The target is a bacterial protein of the sensory box/GGDEF family, and the sequence used here may be just one of its domains.

Target sequence: MTSRPEEKIRILFVEDLPTDAEMAQREVKSAGIEFTSVITDTEEGFRHQLIDFNPDVIVSDYSMPIFDGMQALQIAREHNPILPFIVLTGSINEATAVACMKQAPTTMY

The site runs from a helix, across an exposed strand and nearby loops, to a second helix. The binder is a nanobody, numbered sequentially along its chain rather than by an antibody scheme.

Starting nanobody: QVQLVETGGGLVQPGGSLRLSCTASGFDISYYSATWYRQAPGKQRELVAVISNDGDYTNYTDSVRGRFTISRDNTKNMVYLQMNSLKPEDTAVYYCNVGSSSSWGQGTQVTVSS

This is the structural model for those sequences.
Amino acid sequence: MTSRPEEKIRILFVEDLPTDAEMAQREVKSAGIEFTSVITDTEEGFRHQLIDFNPDVIVSDYSMPIFDGMQALQIAREHNPILPFIVLTGSINEATAVACMKQAPTTMY
Amino acid sequence: QVQLVETGGGLVQPGGSLRLSCTASGFDISYYSATWYRQAPGKQRELVAVISNDGDYTNYTDSVRGRFTISRDNTKNMVYLQMNSLKPEDTAVYYCNVGSSSSWGQGTQVTVSS
């Protein structure tokens, strides 16, 4: 069973630092959101998981050394222009991203 | 230190089975998805299987679908790859990766010879 959007939220994380991904997932869990997640930090991995994992929402760091959040956003919009995409920046943190997941069907930051 | 150690490889006849293990230390794998890759001599490393943080999502490259099963035990900090109906083309070094692509173990050799 690879696609059941009604039971758990499928979150694709675009992160290169393990501690950042852990912090984001702790916030999602503490908000009572049941989720399943996949993490990628490469363009190839991101493109693959957009199709195969078929996420409900993407949460991305803004800056990564090789594959950054703006490249990820562009690829995501080419794939599905209404897929929610949350970019973590200095003004948007994990708790704010979780709030966006609960309320907006499409989020752009 | 974050460390990943793959074990369970070996020499097996075509049609045989092996179970690979990936032991993680220095961090809690329950926050991360995991992936098995393999690399045959002279070839590019290729994705074999992926499993989500909680195990609810798995997927496989076409050449192993139906023969290989990825699983995890977050209480033991381990990821597994059950390999059934092995073929000579499965011969490779198998690597696990947990979370991001920032670290890799030494891998474990799987050799399938007729």

The nanobody's CDR1 lies against the target's first helix, around P18, E22, Q25 and R26. CDR2 follows the target strand at T36 to V38 and reaches K8, D52 and F53, while CDR3 meets the target's D16 and D41. All structures here are modeled, so every effect on binding is a prediction, not a measurement. Each candidate is made from, and compared with, the best design so far, called the template.

## Candidate 1: positions 31 and 52

With Y31->S and S52->D, the nanobody underperforms badly in silico and has no reliable pose. Its Y31 had rested against the target's E22 and R26 and hydrogen-bonded to R26, a reach serine lacks. Its S52 had hydrogen-bonded to the target's T36, where aspartate adds a charge. Either edit could be responsible, and neither is kept.

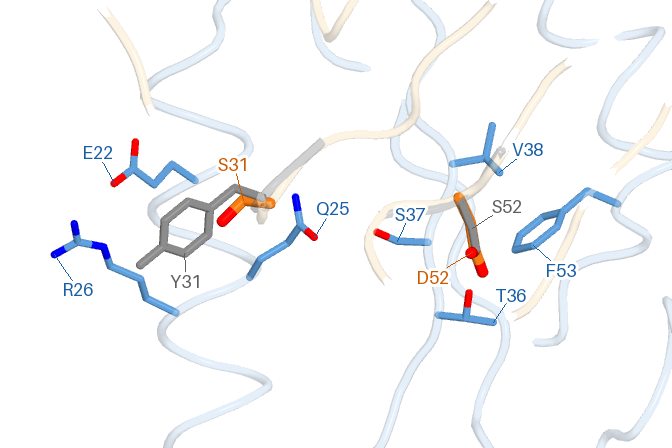
Y31->S and S52->D laid onto the template's pose near target E22, R26 and T36, with old side chains gray, new ones orange and target residues blue. In every panel, a dashed line is a polar contact in that particular model; the description keeps to bonds found in a majority of the models.

## Candidate 2: positions 27 and 32

The predicted effect of F27->Y with Y32->G is positive. Binder F27 had no stable contact, but the tyrosine settles against the target's P18, as does binder V2. Glycine gives up Y32's contact with P18 and its hydrogen bond to E22, and only grazes the target's Q25 and I39. Removing one ring may make room for another, though the edits are not tested separately. This becomes the template.

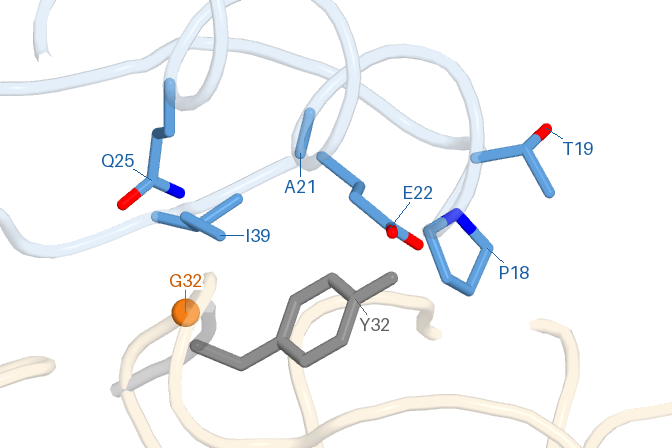
Y32->G near target P18, E22, Q25 and I39.

## Candidate 3: position 52

S52->Y has a strongly negative predicted effect. In the template, this serine only brushes the target's T36, S37 and V38, and with tyrosine there is no dependable pose. CDR2 probably runs too close to the strand to fit a ring here. The serine stays.

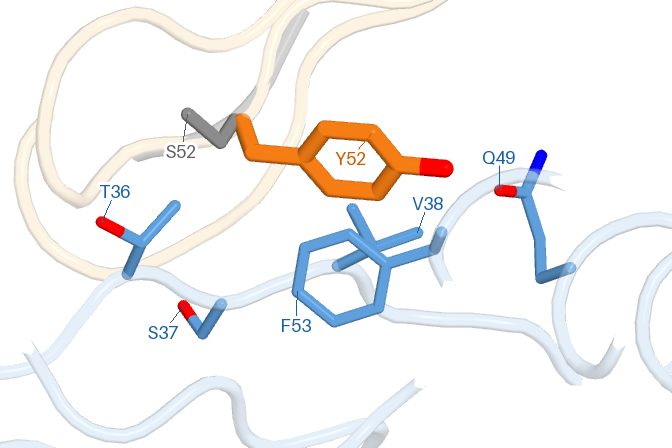
S52->Y laid onto the template's pose beside target T36, S37 and V38.

## Candidate 4: positions 31 and 100

Together, Y31->V and S100->K underperform by a wide margin in silico, leaving the placement uncertain. Valine cannot span the target's E22, Q25 and R26 as the tyrosine does. Lysine might seem suited to the target's acidic D16, but binder S100 bonds to that residue's backbone and sits against P18, where a long chain may not fit. Both edits are dropped.

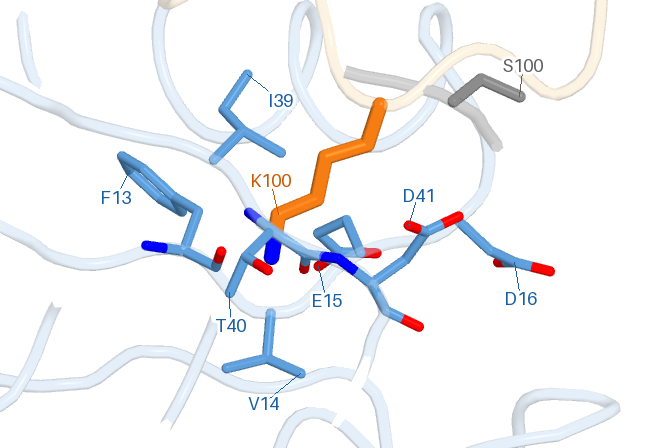
S100->K laid onto the template's pose near target E15, D16 and D41.

## Candidate 5: position 54

For D54->Y, the predicted effect is sharply negative. The binder's aspartate forms a salt bridge with the target's K8 and a hydrogen bond with T36. Tyrosine removes the charge and adds bulk, which may explain why no convincing pose emerges. The template stands.

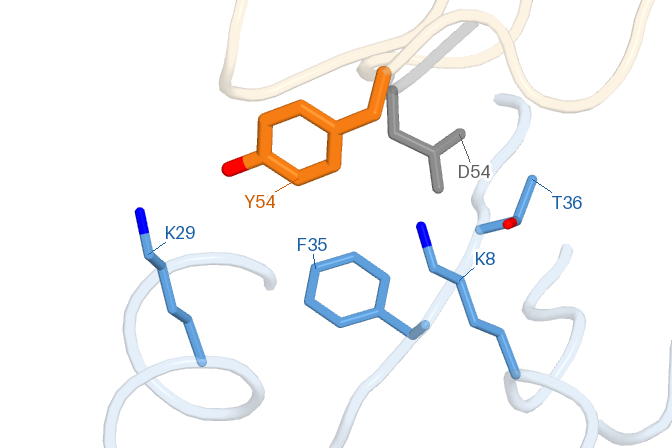
D54->Y laid onto the template's pose near target K8 and T36.

## Candidate 6: positions 52 and 59

S52->L with N59->Q falls far behind the template in silico, without a settled pose. Leucine again puts bulk beside the target strand. Glutamine keeps the amide through which binder N59 hydrogen-bonds to the target's D52, but holds it one carbon farther out. Their separate costs are unknown, and both are discarded.

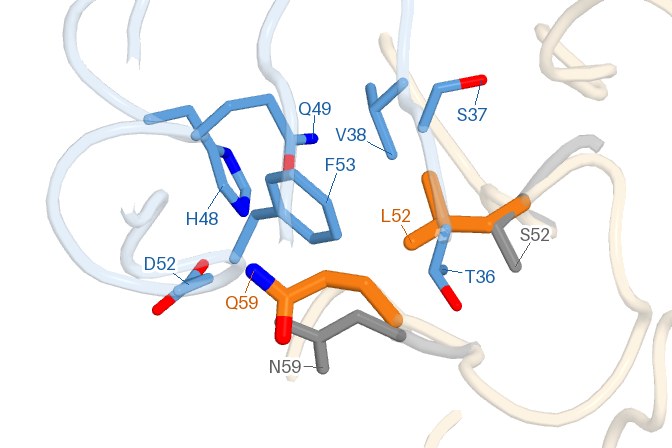
S52->L and N59->Q laid onto the template's pose near target T36, V38 and D52.

## Candidate 7: position 53

On its own, N53->K underperforms severely in silico. Binder N53 nestles against the target's S37 and hydrogen-bonds to its backbone, including a main-chain pairing. Lysine could in principle keep that pairing, yet the variant finds no trustworthy pose. The short, neutral side chain probably helps seat the loop, and it is retained.

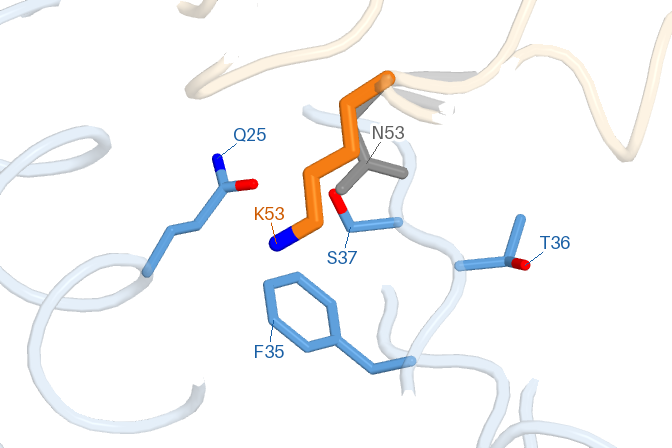
N53->K laid onto the template's pose near target Q25, T36 and S37.

## Candidate 8: position 50

The predicted effect of V50->P is about neutral. The valine only skims the target's V38 and Q49, and proline skims Q49 alone. Elsewhere, binder Y57 gains contact with the target's Q49 while binder V2 leaves P18. Position 50 seems peripheral, and the template keeps its valine.

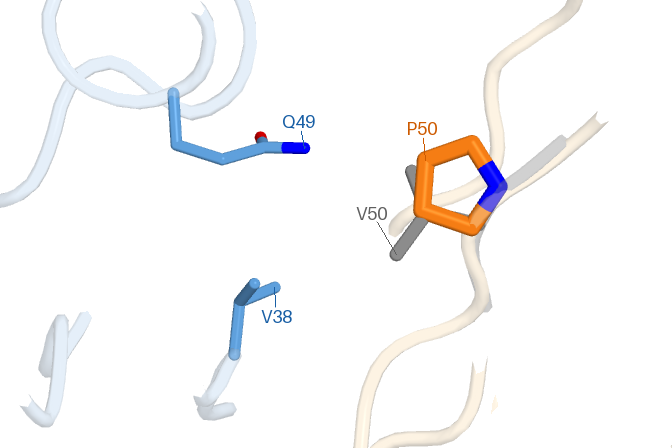
V50->P near target V38 and Q49.

## Candidate 9: positions 54 and 59

Combining D54->E and N59->Y gives a large negative predicted effect and no credible pose. Glutamate preserves the charge facing the target's K8, but its extra length may spoil the bond to T36. Tyrosine replaces the small amide that bonds to the target's D52. The pairing leaves open whether glutamate alone would be tolerated, and neither edit is carried forward.

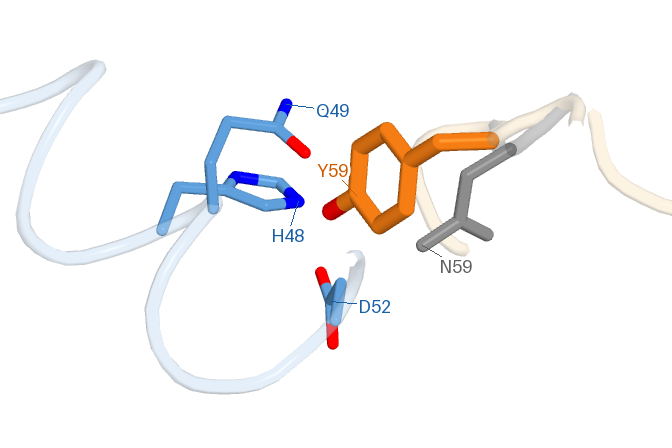
N59->Y laid onto the template's pose near target H48, Q49 and D52.

## Candidate 10: positions 54 and 101

The candidate carrying D54->W and S101->N underperforms heavily in silico and cannot be placed with confidence. Tryptophan, like tyrosine, cannot form the salt bridge to the target's K8. Asparagine may also disturb the hydrogen bonds that binder S101 makes to the target's D41. The template is unchanged.

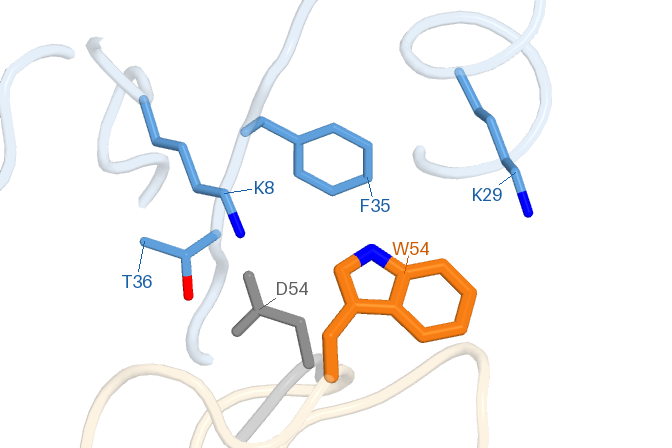
D54->W near target K8, F35 and T36.

## Candidate 11: position 31

Y31->W outperforms the template in silico. Tryptophan loses the tyrosine's hydrogen bond to the target's R26, but keeps the backbone bond to Q25, still covers E22, Q25 and R26, and extends to K29. Binder Y57 also gains a bond to the backbone of the target's D52.

These helix residues have polar tips on long hydrocarbon stems, which make a good bed for a flat ring. Broader coverage therefore seems worth more than the lost bond. The edit joins the template.

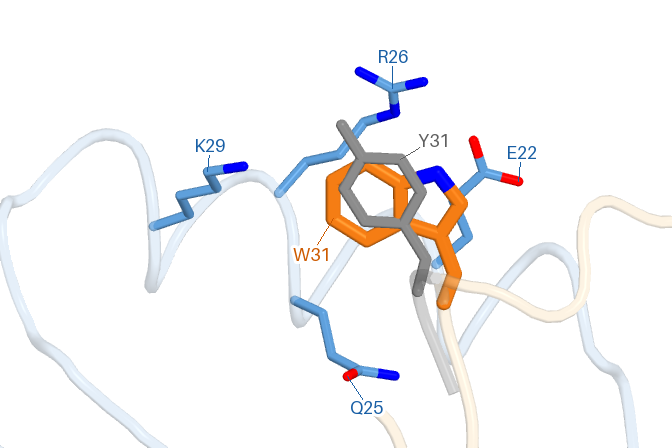
Y31->W against target E22, Q25, R26 and K29.

## Candidate 12: positions 27 and 31

When Y27->F is paired with W31->E, the predicted effect is deeply negative and the pose becomes unreliable. Phenylalanine removes the hydroxyl from the ring touching the target's P18. Glutamate could pair with the target's R26 or K29, but it sacrifices the broad ring and brings a like charge near E22. That looks the likelier cause, though it is not isolated. Both edits are set aside.

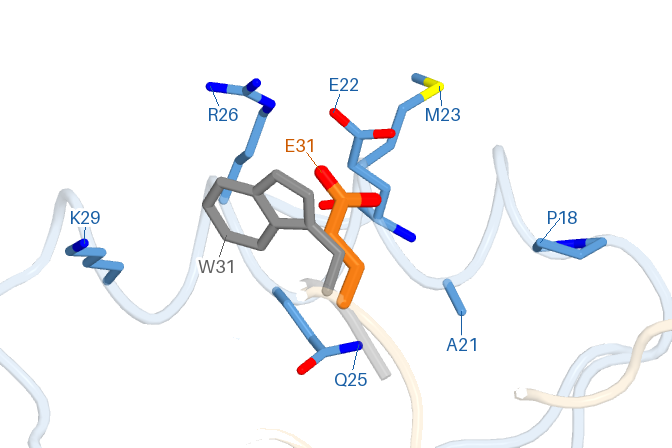
W31->E laid onto the template's pose near target E22, Q25, R26 and K29.

## Candidate 13: positions 33 and 100

S33->T plus S100->G underperforms markedly in silico. Threonine keeps the serine's hydrogen bond to the backbone of the target's I39 but loses contact with V38. Glycine loses the bond to the target's D16 backbone and hardly reaches P18.

Farther off, binder Y57 loses its bonds to the backbone of the target's D52 and F53, and binder S101 loses its backbone bond to D41. Two small edits appear to loosen the whole interface, so both serines stay.

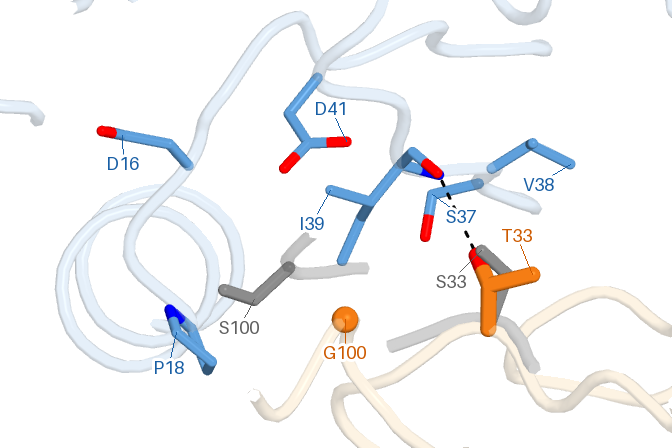
S33->T and S100->G near target D16, P18, V38 and I39.

## Candidate 14: positions 32 and 34

G32->Y and A34->I together outperform the template in silico. Where glycine made only glancing contact, the restored tyrosine lies against the target's P18 and E22 and hydrogen-bonds to E22. Binder V98 now touches P18 too, while binder Y27 leaves it and Y57 loses its bonds to the target backbone.

Neither alanine nor isoleucine at 34 makes a stable target contact, so any contribution is probably indirect, perhaps through support of the loop. The credit cannot be divided, and both edits enter the template.

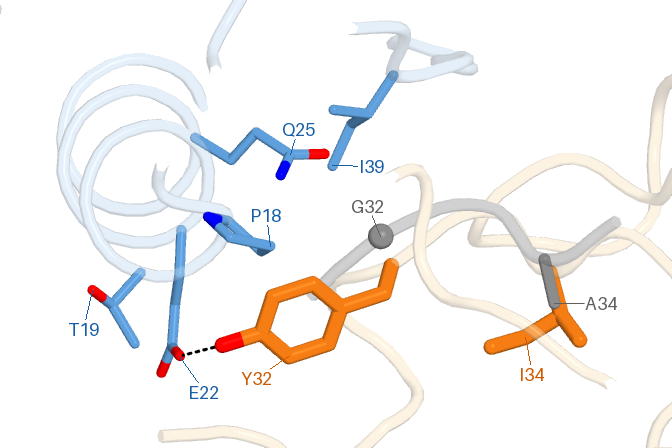
G32->Y and A34->I with target P18, E22, Q25 and I39.

## Candidate 15: positions 33 and 98

The predicted effect is steeply negative for S33->L with V98->W, and no clear pose remains. Leucine has no hydroxyl to offer the backbone of the target's I39, where binder S33 bonds. Tryptophan is much larger than the valine touching the target's P18 and may crowd it. Neither is adopted.

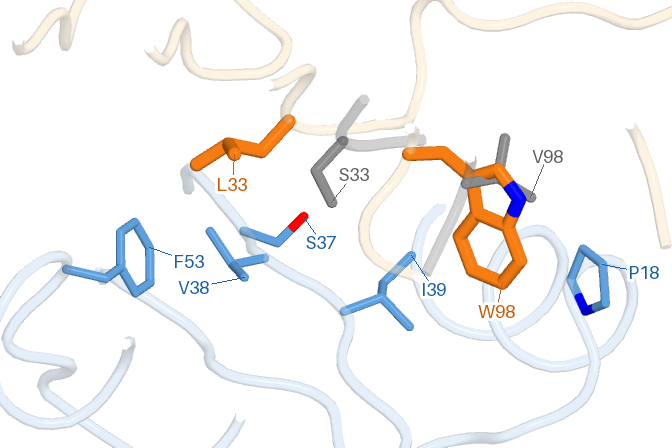
S33->L and V98->W near target P18, V38 and I39.

## Candidate 16: positions 57 and 100

With Y57->K and S100->R, the design greatly underperforms in silico and lacks a well-defined pose. Binder Y57 lies across the target's V38, D52 and F53 and hydrogen-bonds to Q49. Lysine offers a charge for D52 but loses the ring that suits the hydrophobic neighbors. Arginine may be too long where binder S100 touches the target's P18. The template stays.

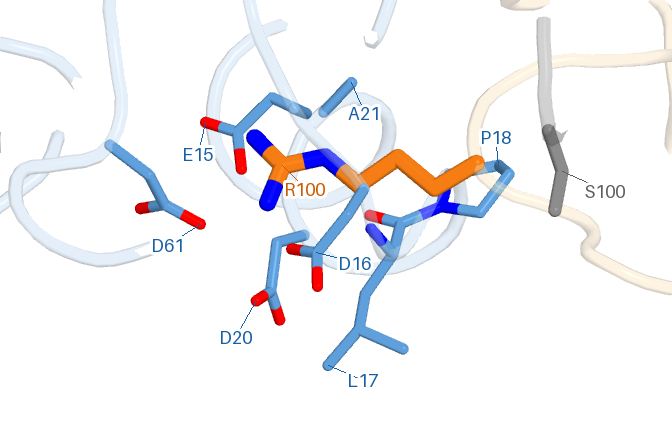
S100->R laid onto the template's pose near target E15, D16, P18 and D20.

## What the predictions favor

The best design overall is candidate 14, which differs from the start by F27->Y, Y31->W and A34->I. It far outperforms the starting nanobody in silico, although its modeled interface is only moderately confident.

Final nanobody: QVQLVETGGGLVQPGGSLRLSCTASGYDISWYSITWYRQAPGKQRELVAVISNDGDYTNYTDSVRGRFTISRDNTKNMVYLQMNSLKPEDTAVYYCNVGSSSSWGQGTQVTVSS

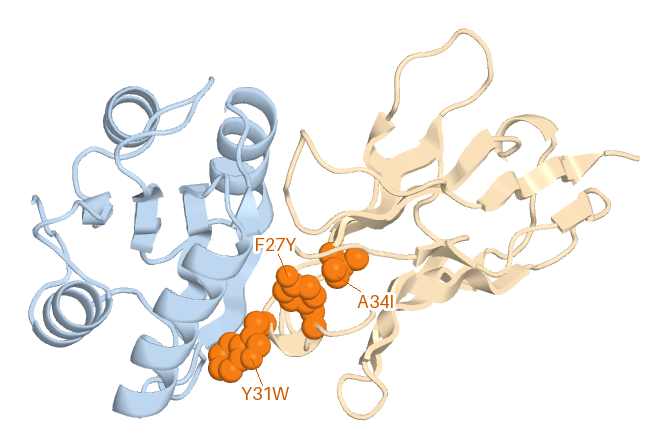
The final complex, with the target pale blue, the binder pale orange and side chains that differ from the start as orange spheres.

On the target's first helix, the predictions favor aromatic cover. The clearest gain is a broad ring at binder position 31, spanning E22, Q25, R26 and K29. The target's P18 is covered by binder Y32, V98 and S100, although a ring at 27 also reached it when 32 was glycine. At the second helix, the model keeps binder Y57 over the target's V38, D52 and F53, with binder N59 bonding to D52.

Along the strand and loops, the predictions favor short polar side chains. Binder S33, S52, N53 and S101 hydrogen-bond to the target's I39, T36, S37 and D41, respectively, while binder D54 and D56 pair with the target's K8.

The best-supported changes to avoid are a bulky residue at binder position 52, lysine at 53 and an aromatic in place of D54. Shrinking 31, replacing S33 or S100, and swapping Y57 for lysine also look unfavorable, though they were only tried alongside other edits. In these models, a nearby opposite charge is not enough reason to give up a side chain that already fits.